Interviewer: A lone tryptophan sits in the binding site of our target, a MaoC dehydratase-like protein from Pseudomonadota.

The target sequence is: MFVDPAPGPVLANFGLENLRFIKSVKLGESIKVALAAKAKSLRSPKMGEVRWAVSVTNQDNELVAAYDLLTMNAA

The starting minibinder, of 70 residues, is: EELEAEYFEFTIKLEGKKGKIDDKKLLLAIEIASHEYLKDKFNGKGKSKKELQKKVEDLVNKFLDEIDNQ

Folding the sequences together gives this model.
């Protein structure tokens, strides 16, 4: 695949960085989890690392948590 | 040259008894949900967005219920 391809199958989650908890969440509320791929790099010819910006908002669109997630994906 | 980024979002209704969720437990629930969502999105075919959201929501609420019994 020769255009900016989607990440391949997820092989593992292995890291969190820049974790922030901003606001409490209660049972009975809804949260929205958004994941935006912000970086991709090859670890080997067949395996890539993807860095996701993760943001979590409540039903009032208030940010409750944010962090970077690292996943290992098949290339 | 910048690569086109993938973007996903999903919503979880947090069910169960009233009360705040501990931050560490919330993080683990979100990580479980994100991993399963991404895995099914890229490894599994045939699920609609609504079906996948329901699957992930059920997994999270099962997890939260299990850790509340400890």
């Amino acid at each position: 695949m020769f255009v900016d391809p989607a990440p391949g199958p997820v092989l593992a989650n292995f890291g969190l960085e820049n974790l922030r908890f901003i606001k409490s969440v209660k049972l009975g509320e809804s949260i929205k989890v958004a994941l935006a791929a912000k970086a991709k790099s090859l670890r080997s010819p067949k395996m890539g690392e993807v860095r996701w910006a993760v943001s979590v908002t409540n039903q009032d669109n208030e940010l409750v948590a944010a962090y970077d997630l690292l996943t290992m994906n098949a290339a | 040259e910048e690569l086109e980024a993938e973007y996903f979002e999903f919503t979880i209704k947090l069910e169960g008894k009233k009360g705040k969720i501990d931050d560490k437990k919330l993080l683990l629930a979100i990580e479980i949900a994100s991993h399963e969502y991404l895995k099914d999105k890229f490894n599994g075919k045939g699920k609609s967005k609504k079906e996948l959201q329901k699957k992930v929501e059920d997994l999270v609420n099962k997890f939260l219920d299990e850790i509340d019994n400890q």

How do they meet?

Designer: Every structure and outcome here is predicted, with no binding measurements involved. The binder's strand pairs with a target strand, its first helix lies alongside, and both touch that tryptophan, target W52. Residues belong to the binder unless I call them the target's.

Interviewer: The first mutant has F8V, K18G and K20I. What happens?

Designer: F8 bonds to target L35 through the backbone and rests on target W52, while the lysines skim the target's S24 to L27 loop. The modelled interface improves, making this the baseline. V8 keeps only the backbone bond, and I20 lies against target S24 and K26. Closer loop packing may help, but no swap is isolated.

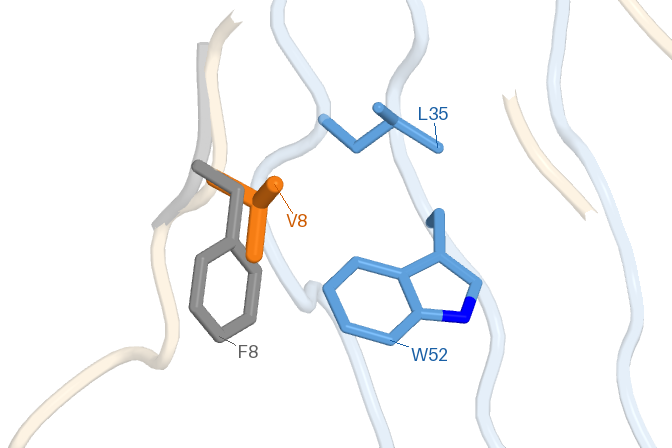
F8V near target L35 and W52, with the old side chain gray, the new one orange and target residues blue. The close-ups each come from a single predicted structure, whose polar contacts are dashed; the discussion ignores those that don't recur across predictions.

Interviewer: What about E2F, L14S and I21F?

Designer: E2 has no lasting contact. L14 touches target I31, I21 covers target V25 to L27, and both make backbone bonds. This mutant is far less likely to bind, by the model. No reliable pose emerges, possibly because serine removes hydrophobic packing and phenylalanine fits the loop poorly.

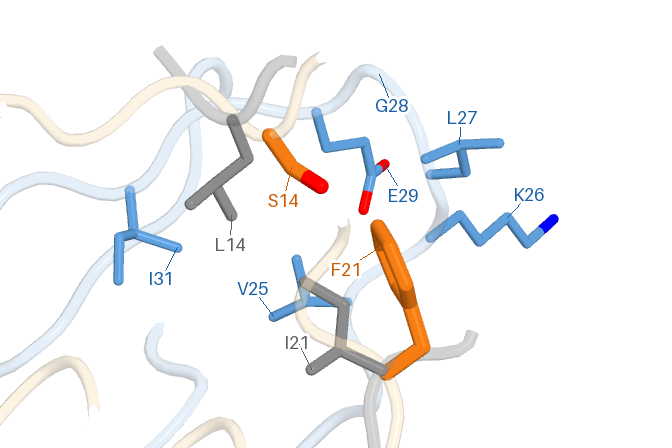
L14S and I21F with target V25 to E29 and I31.

Interviewer: And D23W with L64F, in the helices?

Designer: D23 leans on target F21, and L64 has no stable target partner. The modelled interface holds level. W23 still meets target F21 and F64 remains unengaged, so the larger rings apparently add little.

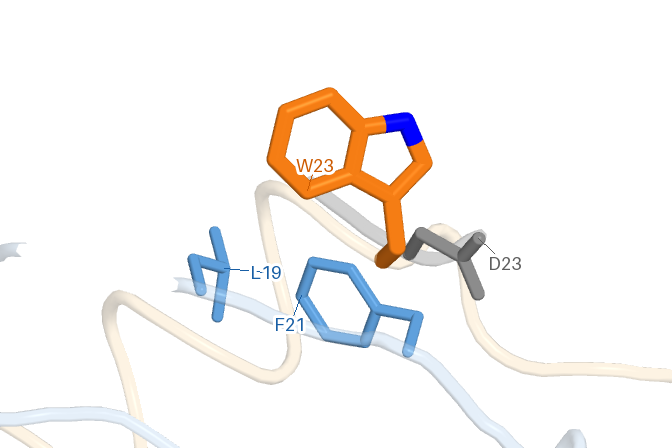
D23W beside target L19 and F21.

Interviewer: How do E4S and G18K fare?

Designer: These loop residues graze the target, E4 at its V3 and G18 at its K26 and L27. Binding is about as likely, by the model. The replacements also touch only lightly, suggesting tolerant positions.

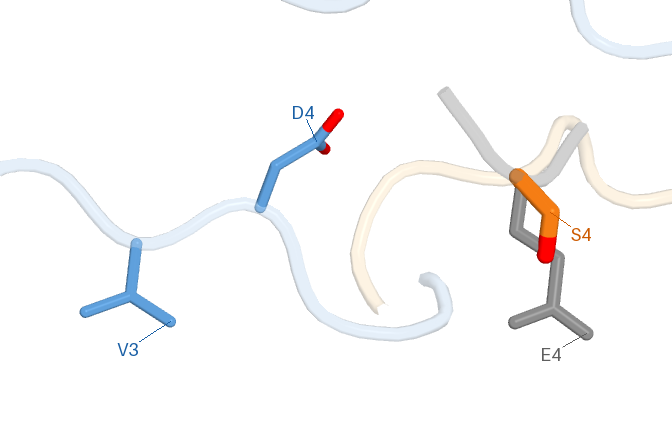
E4S near target V3 and D4.

Interviewer: What of G16T and K17W?

Designer: Both originals brush target L27 from the loop after the strand. The modelled interface deteriorates. Neither replacement gains a firm contact, while I20 and I21 lose their packing against target K26. The turn may need glycine's flexibility.

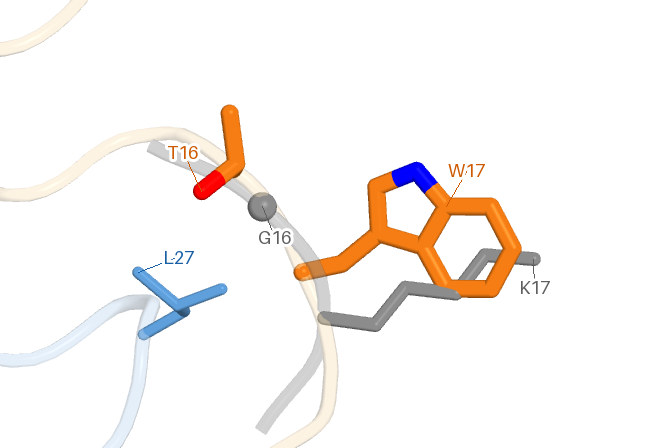
G16T and K17W beside target L27.

Interviewer: Near the chain ends, what do L3F and D68M do?

Designer: L3 skims target F2 and D4, and D68 holds nothing steadily. By the model, this mutant is more likely to bind, and it becomes the baseline. F3 rests on target K40 and M68 on target L27. Either could help by covering exposed hydrocarbon, which lysine's long stem also offers.

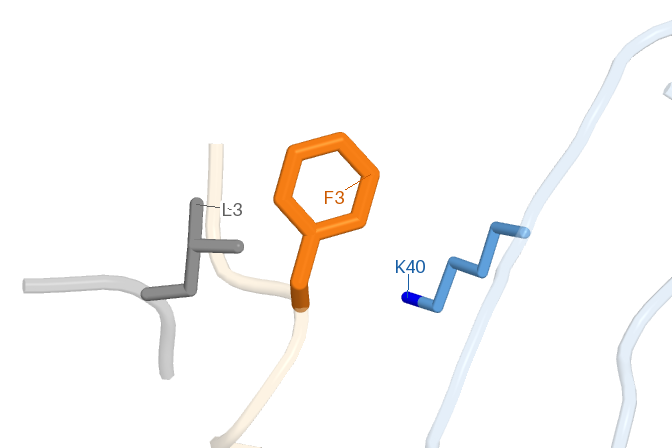
L3F at target K40, with the old binder laid onto the new pose.

Interviewer: What follows from I12V and H35F?

Designer: I12 pairs its backbone with target I31, while H35, in the first helix, lacks a steady partner. The modelled interface deteriorates. Yet V12 keeps the pairing, and F35 reaches target V10, A12, N13 and T71. The contacts don't explain the decline.

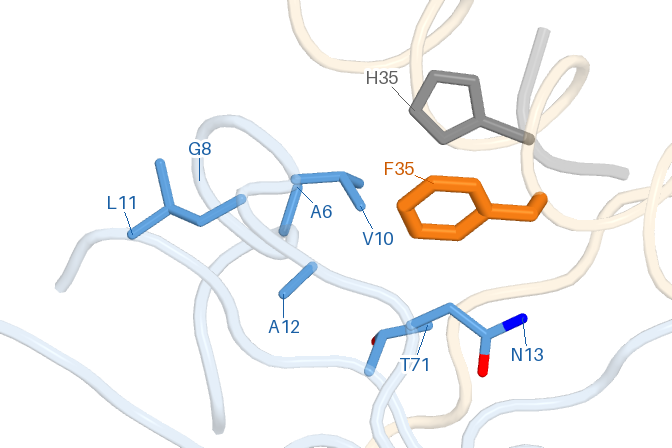
H35F with target residues including V10, A12, N13 and T71.

Interviewer: And T11Y with G19K?

Designer: T11 lightly touches target S30 to K32, and G19 bonds to target L27's backbone. The model finds binding about equally likely. Y11 lies on target K32, and K19 keeps the bond while adding packing. Lysine probably suits because that bond needs only the main chain.

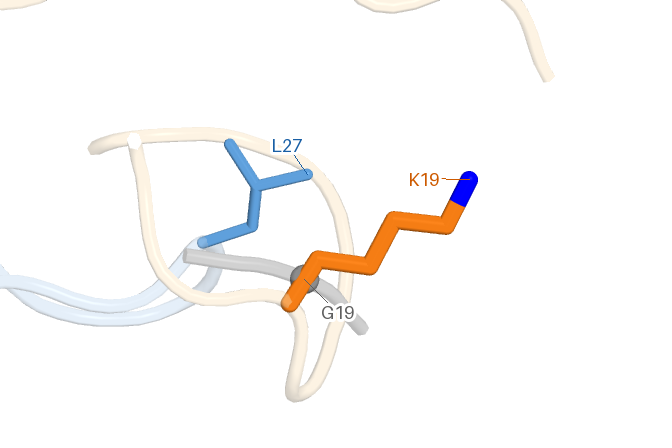
G19K beside target L27.

Interviewer: Suppose Y7H accompanies H35F?

Designer: Y7 covers target A34 and A36 from the strand, and H35 is unengaged. The mutant is less likely to bind, by the model. H7 retains only target A36, while F35 again meets target V10, A12 and N13. Histidine may cover the alanines less well, though either swap could be responsible.

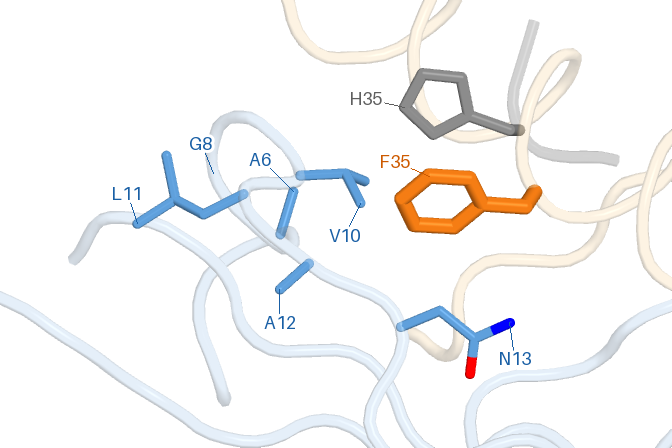
H35F near target V10, L11, A12 and N13.

Interviewer: Along the strand, what about Y7E, V8I and I12K?

Designer: Y7 covers those alanines, while V8 and I12 pair with target L35 and I31. The modelled interface deteriorates sharply. E7 forms a salt bridge with target K32, but I8 now pairs with target V33, and positions 6, 10 and 12 lose their backbone bonds. The new charges may push the strand out of register.

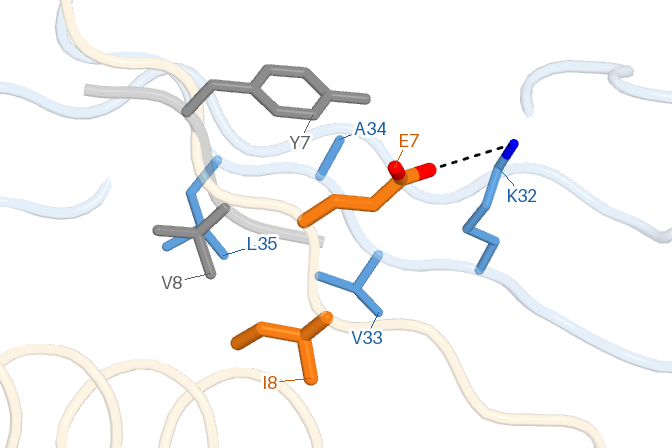
V8I and Y7E along target K32 to L35, with the old binder laid onto the new pose.

Interviewer: How about K13R and I20A?

Designer: K13 grazes target G28 to S30, and I20 sits against target K26. The modelled interface is essentially unchanged. R13 and A20 make only glancing contact, so packing at position 20 seems dispensable after all.

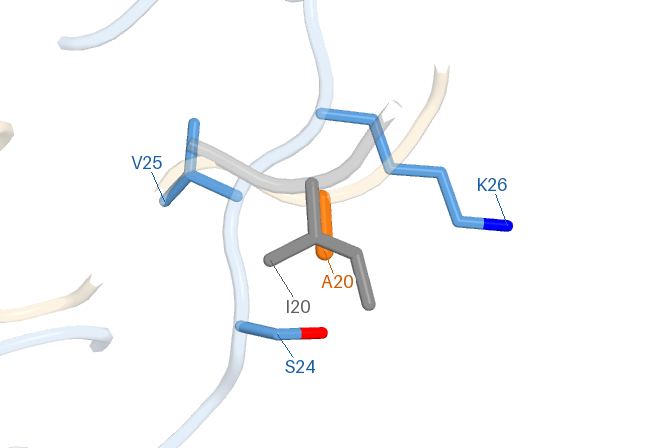
I20A beside target S24, V25 and K26.

Interviewer: What do K13Q, L14V and G16N bring?

Designer: K13 touches lightly. L14 rests on target I31 and bonds to the backbone of target G28 and E29, and G16 also bonds to that glycine. Binding becomes much less likely, by the model. V14 keeps its bonds but shifts onto target L27, and positions 16, 19 and 21 lose theirs. A shorter anchor or a stiffer turn may displace the loop.

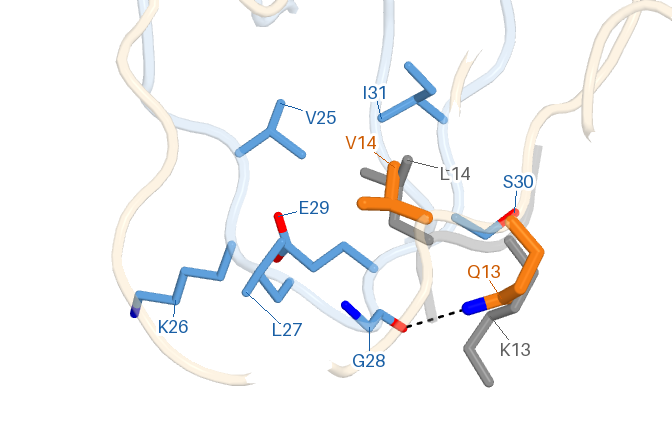
L14V and K13Q with target V25 to I31.

Interviewer: In the first helix, what about L27H and E31R?

Designer: The binder's L27 nestles among target L16, L19, F21 and Y67, while E31 only brushes that area. The modelled interface deteriorates. H27 keeps the same neighbours and R31 stays peripheral. Polar histidine probably suits this oily pocket less well, though arginine may contribute.

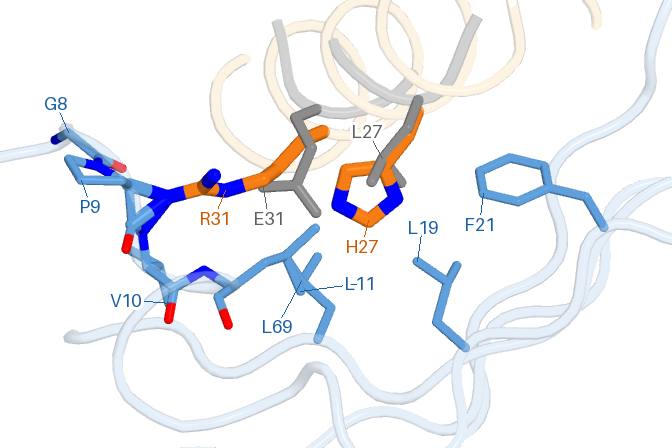
L27H and E31R with target residues including L11, L19, F21 and L69.

Interviewer: And G16L, G19P and F42A?

Designer: The glycines bond to the backbone at target G28 and L27, and F42 touches target W52. By the model, this mutant is far less likely to bind. L16 trades its bond for packing on target K26 and L27, which I21 loses. P19 keeps its bond, and A42 leaves the tryptophan. Loop distortion is a plausible cause.

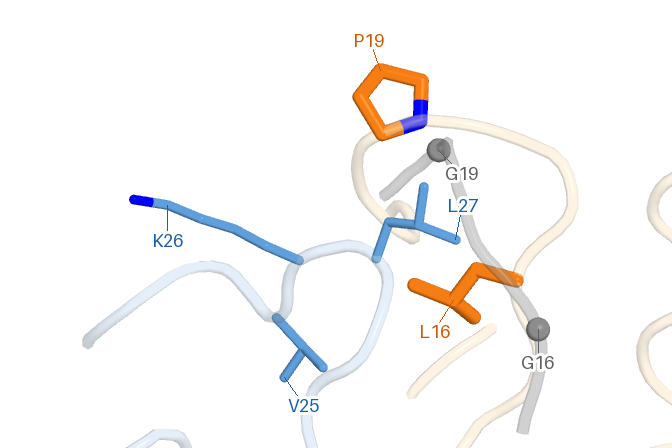
G19P and G16L beside target V25, K26 and L27.

Interviewer: What happens with E9D and L27P?

Designer: E9 lies on target A34, and binder L27 occupies the oily pocket. The modelled interface deteriorates. D9 gains a salt bridge to target K32, but P27 loses target L16 and Y67. Proline likely underfills the pocket and strains the helix.

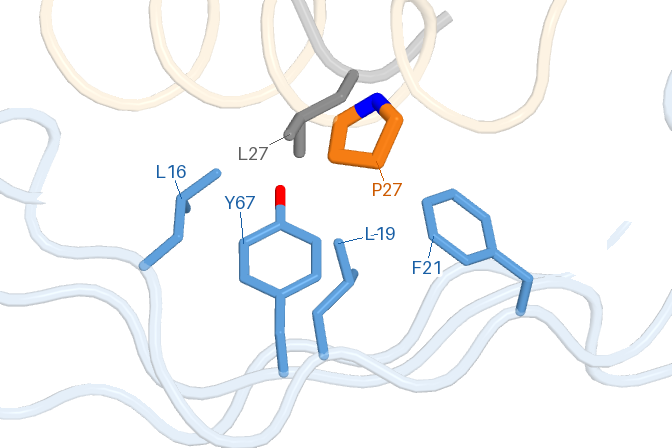
L27P among target L16, L19, F21 and Y67.

Interviewer: How do E9F, I30M and H35F compare?

Designer: E9 touches target A34, I30 sits among target I31, V33, V56 and Y67, and H35 has no firm partner. Binding is less likely, by the model. F9 adds target K32 and F35 reaches target V10, A12 and N13, but M30 loses target V33. Methionine may fit less snugly, although every mutant carrying H35F has declined.

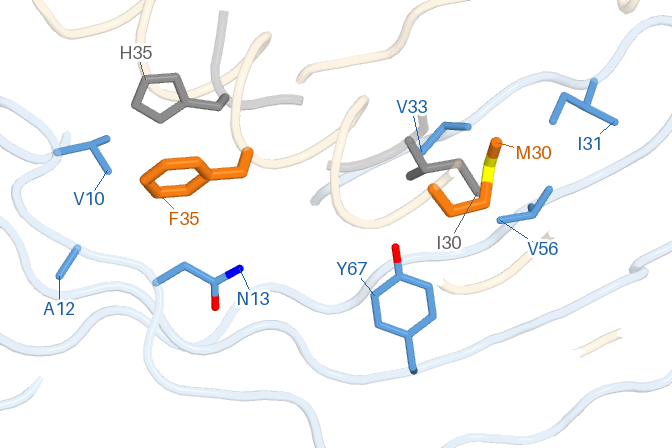
I30M and H35F with target V10, A12, N13, I31, V33, V56 and Y67.

Interviewer: What about I12V with I21E?

Designer: I12 pairs with target I31. I21 bonds to target V25's backbone and lies against target K26 and L27. The modelled interface deteriorates badly. V12 stays paired, but E21 disengages, and G16 and G19 lose their bonds. Putting charge on a hydrophobic anchor probably releases the loop.

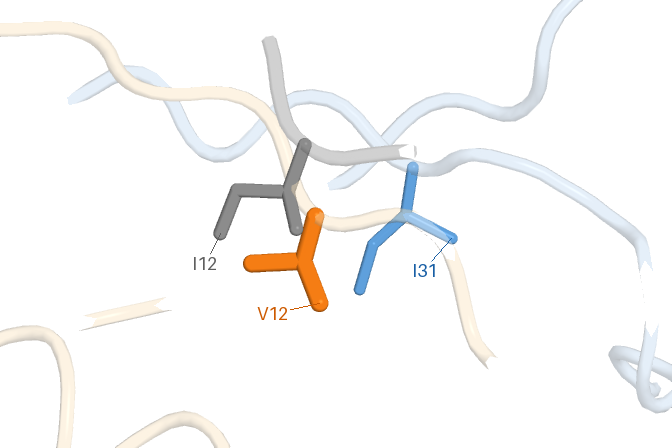
I12V beside target I31.

Interviewer: And K13Y, F42L and M68Y?

Designer: K13 skims target G28 to S30, F42 meets target W52, and M68 meets target L27. Binding stays about as likely, by the model. Y13 settles on target G28, while L42 and Y68 give up the old contacts. Those may be minor, or the gain may offset them.

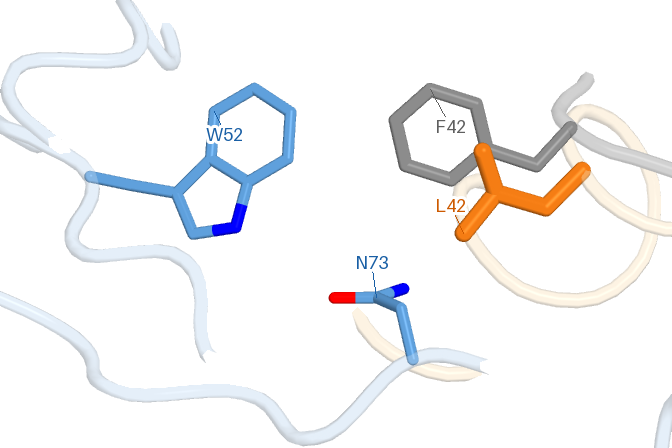
F42L with target W52 and N73.

Interviewer: What comes of F10M, G18M and H35I?

Designer: F10 meets target V33 through both backbone and side chain, whereas G18 and H35 hold nothing firmly. The modelled interface deteriorates greatly. M10 keeps those contacts, M18 grazes target L27, and I35 reaches target N13 and L69. Losing the aromatic ring or burdening the helix with isoleucine might matter, but the contacts leave it unexplained.

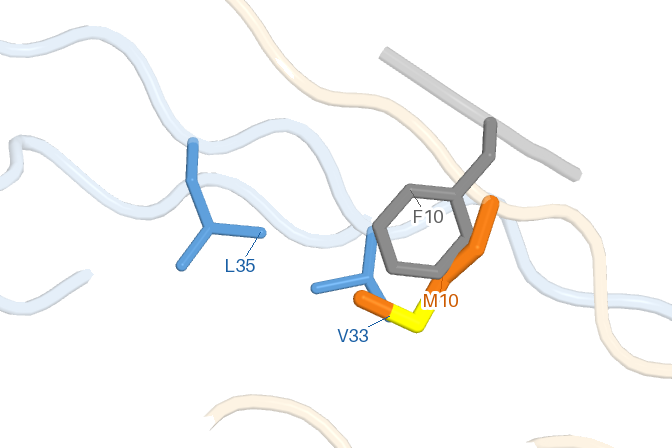
F10M beside target V33 and L35.

Interviewer: Which design comes out best overall?

Designer: The baseline carrying F8V, K18G, K20I, L3F and D68M. It is more likely to bind than the start, by the model, and its interface is confidently predicted.

Its sequence is: EEFEAEYVEFTIKLEGKGGIIDDKKLLLAIEIASHEYLKDKFNGKGKSKKELQKKVEDLVNKFLDEIMNQ

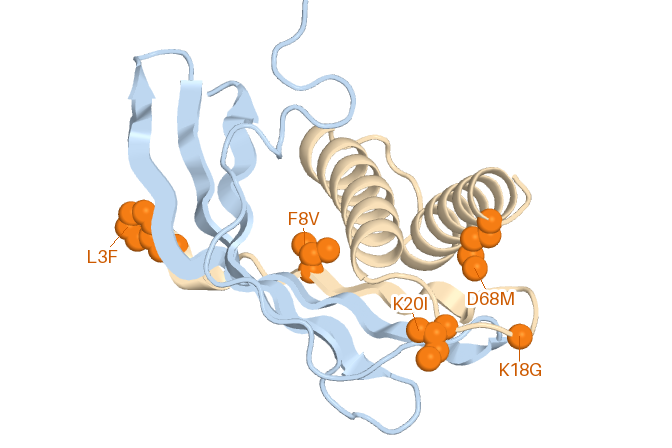
The whole final complex, with the target pale blue, the binder pale orange and side chains that differ from the start as orange spheres.

Interviewer: So what does this target want from a binder?

Designer: The predictions favor a strand held in register, with E6, V8, F10, I12 and L14 pairing along the target from its A37 to its G28. They favor aromatics at 7 and 10 and aliphatic side chains at 12 and 14. In the loop, they prefer glycine at 16 and isoleucine at 21, against target K26 and L27. On the helix, they favor leucine at 27 for the pocket around target F21, and isoleucine at 30 against target V33 and V56.

Positions 18, 20 and 23 look tolerant, and even F42's contact with target W52 seems negotiable. The predictions discourage charge at 7, 12 or 21, histidine or proline at 27, and bulky hydrophobics at 35. Because the swaps come in groups, each preference is an inference, but extra contacts repeatedly fail to rescue the modelled interface when strand pairing or loop anchoring is lost.